Mutating a minibinder against a heavy-metal-associated domain

The target is a heavy-metal-associated domain-containing protein from Rhizobacter sp., and the binder is a helical minibinder of 93 residues. Every structure and binding effect described here is computed, and none is measured.

Target sequence, possibly one domain of the protein: MITFKVRDMFSSRSAGTIVKSVKALDSGARVRVNMETHSVEIEPSWARPDALREAIGKAGFTPGLAKVSPPKPPFASDVDLSLP

Starting design: SEEESEEDNDEIGDKFMDVHEEFEAGKITFEEAIEKLKEVAKSPAQKKYVDAIEQNDKFKNKKLLGNAIIAYAEAGGNAEEAIDAILEILAKT

Predicted structure:
Amino acid sequence: MITFKVRDMFSSRSAGTIVKSVKALDSGARVRVNMETHSVEIEPSWARPDALREAIGKAGFTPGLAKVSPPKPPFASDVDLSLP
Amino acid sequence: SEEESEEDNDEIGDKFMDVHEEFEAGKITFEEAIEKLKEVAKSPAQKKYVDAIEQNDKFKNKKLLGNAIIAYAEAGGNAEEAIDAILEILAKT
Repeated sequence: MITFKVRDMFSSRSAGTIVKSVKALDSGARVRVNMETHSVEIEPSWARPDALREAIGKAGFTPGLAKVSPPKPPFASDVDLSLP
Repeated sequence: SEEESEEDNDEIGDKFMDVHEEFEAGKITFEEAIEKLKEVAKSPAQKKYVDAIEQNDKFKNKKLLGNAIIAYAEAGGNAEEAIDAILEILAKT
């Protein structure tokens, strides 16, 4: 999993643009946005961190350094649905 | 006319975002936003996605509705996957 901080991602529109730009580069990528932390989490299919960072930059945003971490499990909706 | 674009699913997500921006700006009510989202939705799956938003009052919150529209883009315009993401949003709130 590759995570970028994108501090100039201020709106839902900006987030949507970043998601589209990443998927245009790597259509098999899983992309998750967190608007509270201004973070973009990417599970690429083939794209390297530098290519992903360049794609976000070309979309008009300022991504931070790539943070590489272990892949997260799939959506845990079938696990977390025990919530109130 | 614009509905005939080369990438109809991506265009649908952009139109959903246009409606959200009007709602976020306070130009329309939530009820009006839902009506506009229904007009944008074309496929049965897209209509089901909008229905899932309508049925959950939590999406009257501008941030949560924004997250639902972002989730449509995250799903690559796959409305069935976007519905699953809505369920996750609701579980986290």

The starting design meets the target mainly through helices 1 and 4. On helix 1, binder D14 forms a salt bridge with target K20, while binder D18 and E21 pair with target R13. Binder M17 rests against target S12 and R13.

On helix 4, binder I70 lies against target S12, A15 and M35, and binder A73 against target V19. Binder E74 contacts target V19, V31 and R32, and hydrogen-bonds to the backbone of target V33 and, through its own backbone, to target K23. On helix 5, binder E88 touches target F75. Each mutant is built from, and compared with, the best design so far, called the working design.

1. Changing N to Y at position 67 gives a mutant that underperforms in silico by a wide margin. Binder N67, on helix 4, only grazes target M35, and with tyrosine there the binder cannot be reliably placed on the target. So faint an original contact does not explain the loss. The starting design remains the working design.

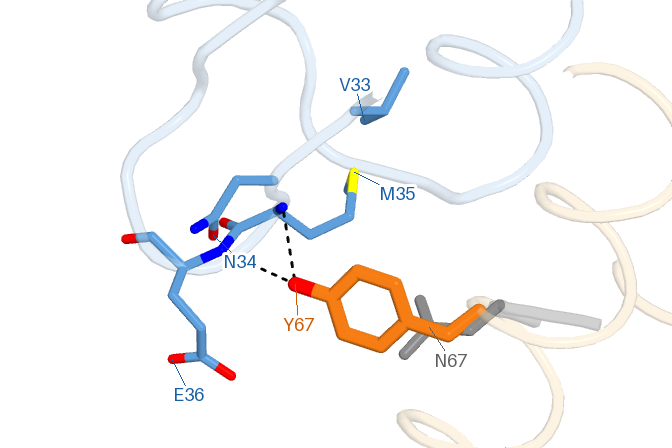
N to Y at position 67, with the old side chain in gray, the new one in orange, and target V33, N34, M35 and E36 in blue. Each close-up shows one of several predicted models, with close polar atoms joined by dashes; the text counts only contacts that most of the models share.

2. The mutation D to A at position 10 is about neutral in the calculation. Binder D10, on helix 1, brushes target K20, whereas alanine makes no lasting contact. The acid appears to contribute little here, despite lying near a positive charge. The working design keeps D10.

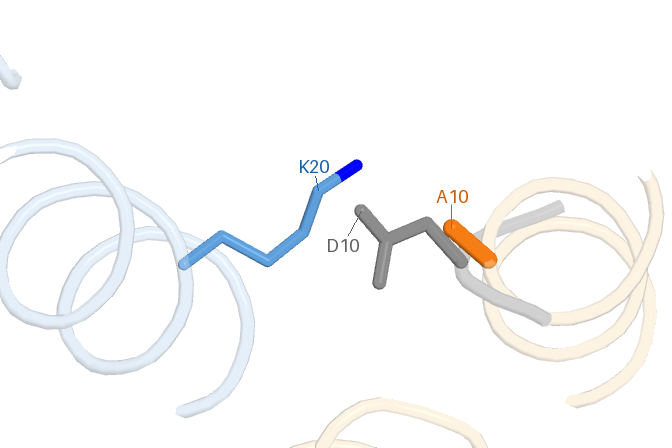
D to A at position 10, shown with target K20.

3. This mutant combines M to Q at position 17, E to D at position 74 and G to W at position 76, and it is strongly disfavored by the calculation. No dependable model of the complex emerges. Glutamine puts a polar amide where methionine lay against target S12 and R13, and aspartate shortens the side chain that reached the backbone of target V33. Tryptophan replaces a flexible loop glycine that skimmed target K23. Any of these could do harm, but their effects cannot be separated, and none is kept.

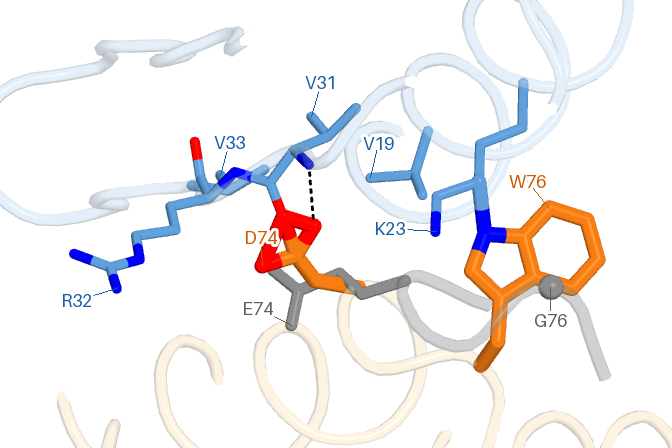
E to D at position 74 and G to W at position 76, with target V19, K23, V31, R32 and V33.

4. With I to L at position 70, the mutant is inferior by the score. This helix 4 position still contacts target A15 and M35, but trades target S12 for V33. Farther along the helix, binder A73 and E74 both lose their contact with target V19. Leucine is the same size as isoleucine but branches differently, which may change how the helix seats. I70 stays.

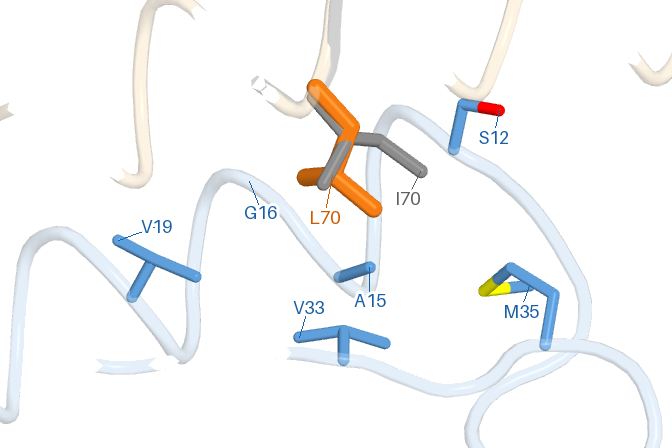
I to L at position 70, among target S12, A15, G16, V19, V33 and M35.

5. The mutation N to Q at position 67 underperforms in silico. Glutamine carries the same amide on a longer side chain, yet the light touch on target M35 disappears and no stable contact replaces it. The extra length may add flexibility with nothing gained in return, although the contacts give little evidence. The working design is unchanged.

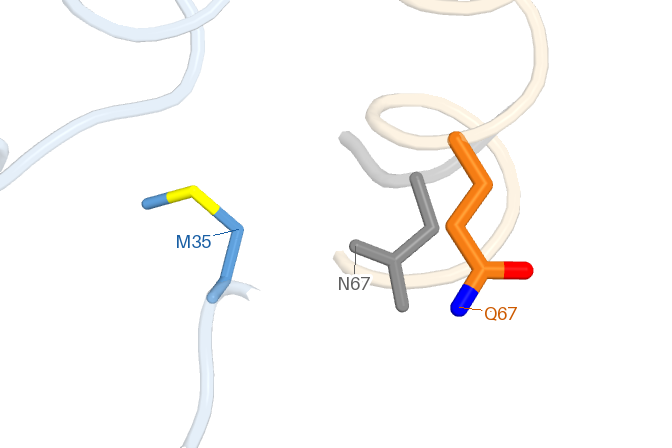
N to Q at position 67, shown with target M35.

6. A mutant carrying E to F at position 88 is far inferior by the score. Binder E88, on helix 5, lies against target F75, but the phenylalanine mutant has no well-defined bound position. Aromatic rings often pair well, so the old contact does not account for this result. E88 is retained.

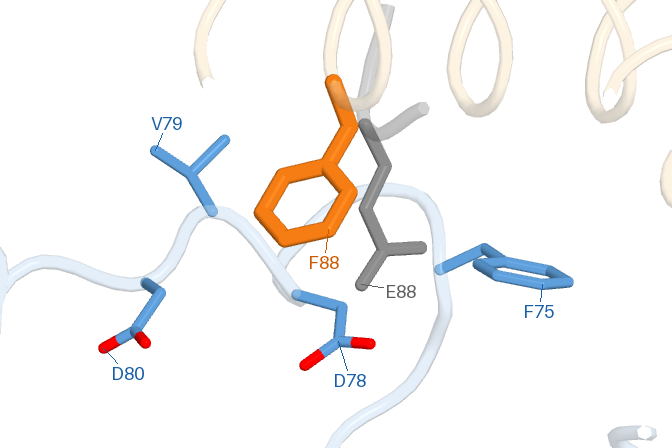
E to F at position 88, with target F75, D78, V79 and D80.

7. Changing A to L at position 73 is favored by the calculation. Alanine on helix 4 touches target V19, while leucine reaches target G16 and K20. Glycine leaves an open patch on a helix, and lysine has a long hydrocarbon stem, so a larger nonpolar side chain plausibly fills this space better. L73 enters the working design.

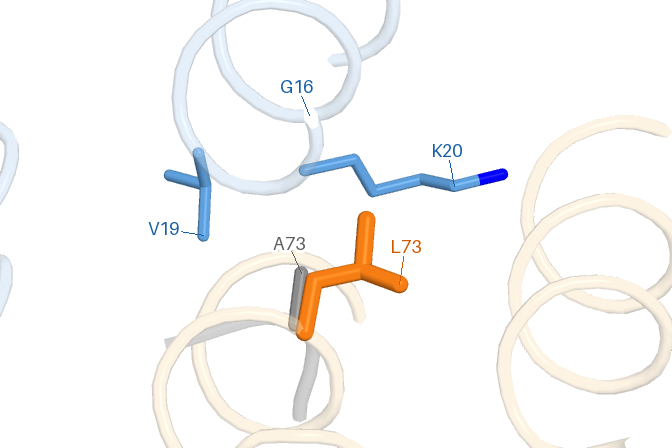
A to L at position 73, with target G16, V19 and K20.

8. Together, E to I at position 21, I to L at position 70 and A to M at position 75 underperform badly in silico. Binder I21 still leans on target R13 but cannot form the salt bridge. Binder L70 keeps target A15 and loses target S12, and binder M75 gives up the marginal contact that alanine had with target K23. The missing charge is a plausible cause, and L70 was already disfavored alone, but this mutant cannot apportion the loss. All three mutations are dropped.

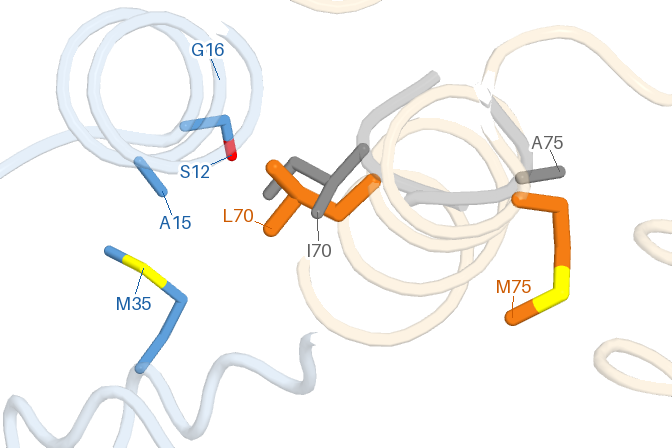
I to L at position 70 and A to M at position 75, with target S12, A15, G16 and M35.

9. The mutation E to W at position 74 is heavily disfavored by the calculation. In the working design, binder E74 lies against target V19 and R32 and has hydrogen bonds with target K23 and the backbone of target V33. With tryptophan, the placement of the binder becomes uncertain. A bulky ring probably cannot stand in for a carboxylate that accepts a hydrogen bond from the target's strand. E74 stays.

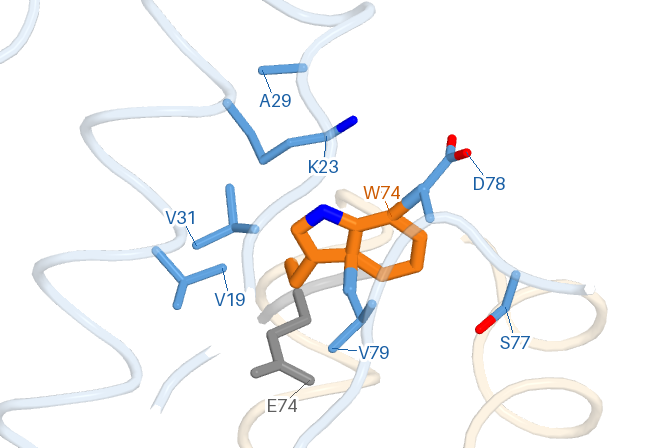
E to W at position 74, with target residues including V19, K23, A29 and V31.

10. With E to K at position 74, the mutant is far inferior by the score. It yields no trustworthy complex in which to look for the glutamate's contacts. Lysine is long and flexible, but it reverses the charge beside target R32 and K23, and its amine cannot accept a hydrogen bond from target V33. Taken with the tryptophan result, this suggests that the acidic group itself matters. The mutation is discarded.

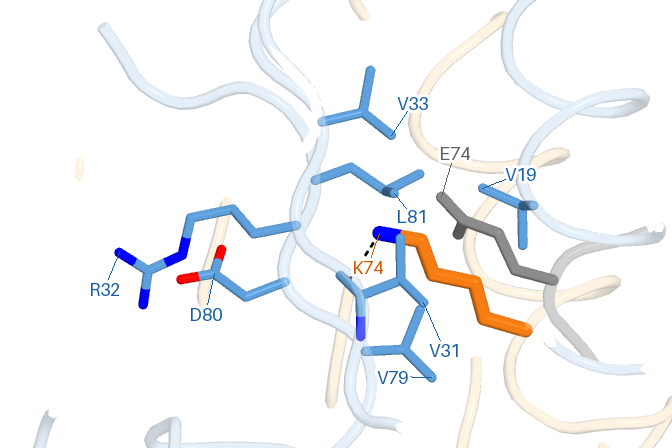
E to K at position 74, with target residues including V19, V31, R32 and V33.

11. Changing E to Q at position 21 makes the design underperform sharply in silico. Binder Q21 still lies against target R13, but a neutral hydrogen bond replaces the salt bridge. Because the two side chains have nearly the same shape, the comparison points to charge as the important property, consistent with the mutant that carried isoleucine here. The working design keeps E21.

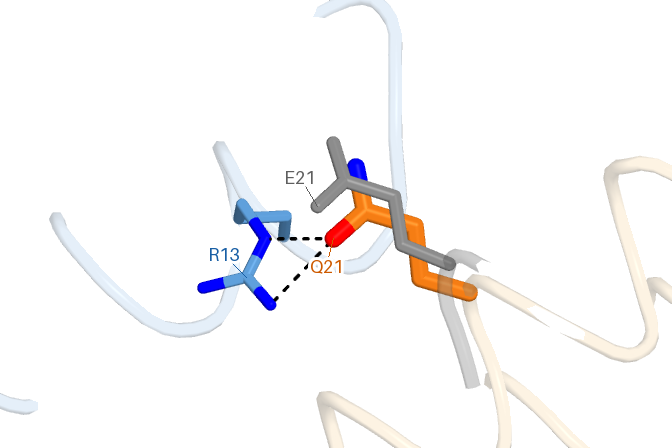
E to Q at position 21, shown with target R13.

12. The mutant with M to Y at position 17 is strongly disfavored by the calculation. Binder M17 fits against target S12 and R13, whereas the tyrosine mutant settles into no convincing arrangement. Methionine can bend to follow a surface, and a rigid ring may be too large for this spot amid the salt bridges of helix 1. M17 is retained.

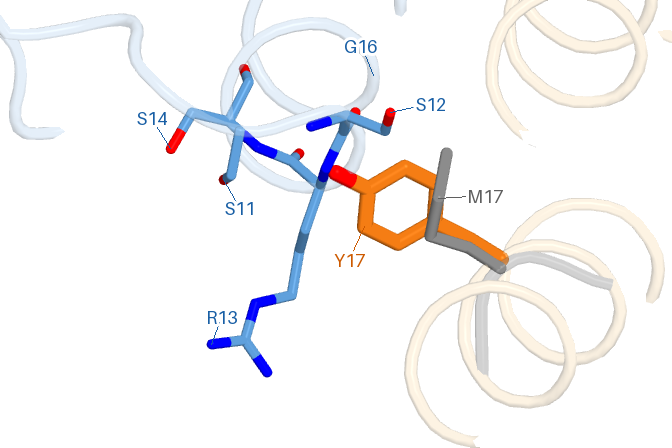
M to Y at position 17, with the mutant laid onto the working design's pose beside target S11, S12, R13, S14 and G16.

13. The mutation D to Y at position 14 is far inferior by the score. Tyrosine lies against target K20, but the salt bridge made by aspartate is gone. Helix 4 also changes, as binder L73 loses target K20 and binder E74 loses target V19. The charge pair seems to help position the binder in a way that ring packing here does not. D14 stays.

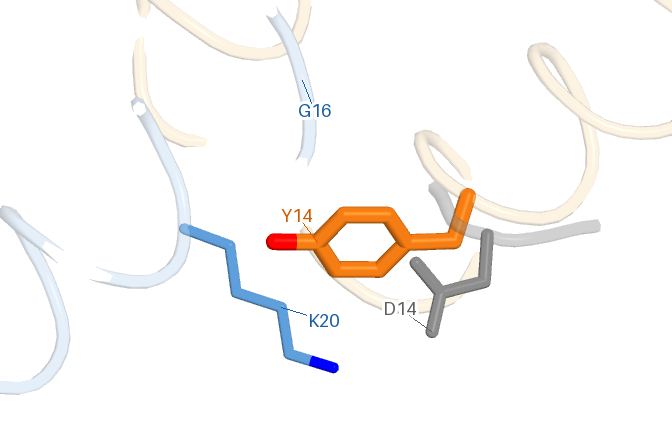
D to Y at position 14, with target G16 and K20.

14. A mutant carrying H to R at position 20 greatly underperforms in silico. Binder H20, on helix 1, only just reaches target S12, and the arginine mutant cannot be positioned with confidence. A positive charge near target R13 might repel it or compete for the binder's acids, but no modelled contact confirms this. The mutation is not kept.

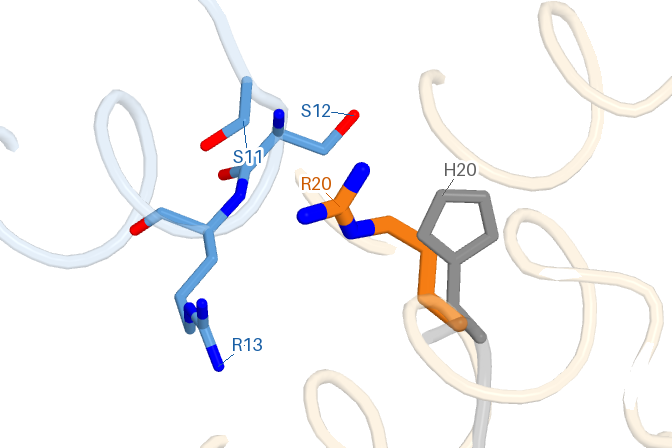
H to R at position 20, with the mutant laid onto the working design's pose beside target S11, S12 and R13.

15. With A to H at position 85, the mutant outperforms the working design in silico. Alanine on helix 5 has no consistent contact with the target, while histidine rests against target R32. Its flat ring probably supplies packing surface that a methyl group is too short to offer. H85 joins L73 in the working design.

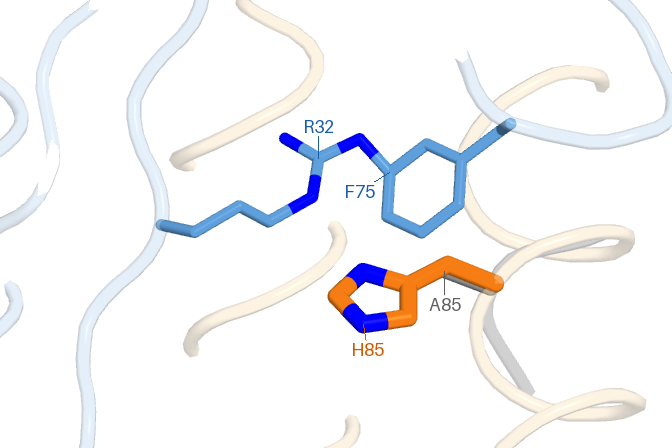
A to H at position 85, with the old binder laid onto the new pose beside target R32 and F75.

16. This mutant combines G to F at position 13, E to Q at position 32 and N to Y at position 67, and it is superior by the score. On helix 1, binder F13 covers target G16 and K20, where glycine had no regular contact. Binder position 32, on helix 2, has no stable contact before or after. Binder Y67 replaces a glancing touch on target M35 with packing along target V33, N34 and M35 and a hydrogen bond to the M35 backbone. The binder also shifts, so that its D14 gains a salt bridge with target R13 and its K63 gains one with target E36. Binder I70 exchanges target A15 and M35 for V33, and binder E74 stops packing against target R32. Y67 alone was strongly disfavored in the starting design, so its fit seems to depend on its surroundings, whether the accompanying mutations or those kept earlier. No single mutation can take the credit, and all three are carried forward.

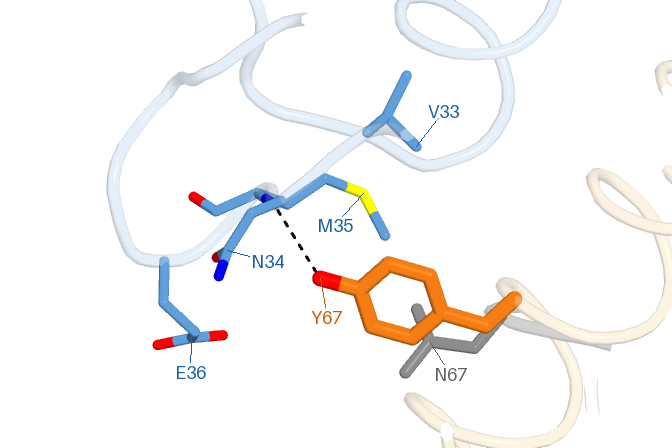
N to Y at position 67, with target V33, N34, M35 and E36.

The best design overall carries F13, Q32, Y67, L73 and H85. It far outperforms the starting design in silico, and its interface is predicted with confidence.

Final design: SEEESEEDNDEIFDKFMDVHEEFEAGKITFEQAIEKLKEVAKSPAQKKYVDAIEQNDKFKNKKLLGYAIIAYLEAGGNAEEAIDHILEILAKT

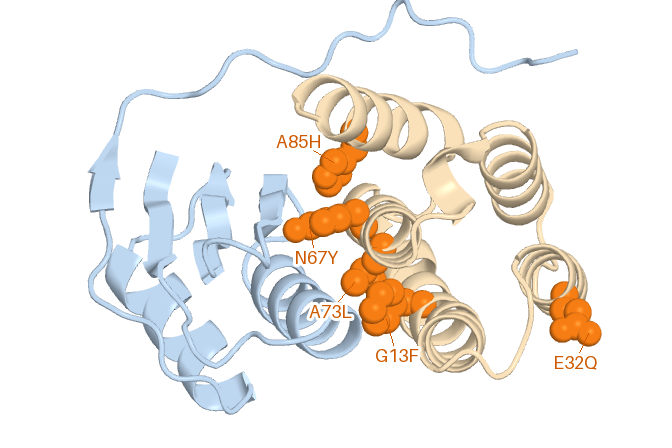
The whole final complex, with the target in pale blue, the binder in pale orange and the side chains that differ from the start as orange spheres.

Against this target, the predictions favor acidic side chains facing its basic residues, with closely fitted nonpolar groups between them. On helix 1, binder D14, D18 and E21 surround target R13, and D14 also pairs with target K20. Flexible M17 sits among these acids, against target S12 and R13. On helix 4, the calculation prefers isoleucine at position 70, against target S12 and V33, and leucine at position 73, over target G16, V19 and K20. It strongly prefers glutamate at position 74, which in the final model pairs with target K23 and R32 and hydrogen-bonds to the backbone of target V31.

Around this core, the predictions favor histidine at binder position 85 against target R32, which also pairs with binder E88. Aromatic rings at binder positions 13 and 67 extend the modelled interface, with binder K63 reaching target E36, but they are supported only in combination. The predictions argue against removing the negative charge at binder positions 14, 21, 74 or 88, and against tyrosine at 17, arginine at 20, glutamine at 67 or leucine at 70.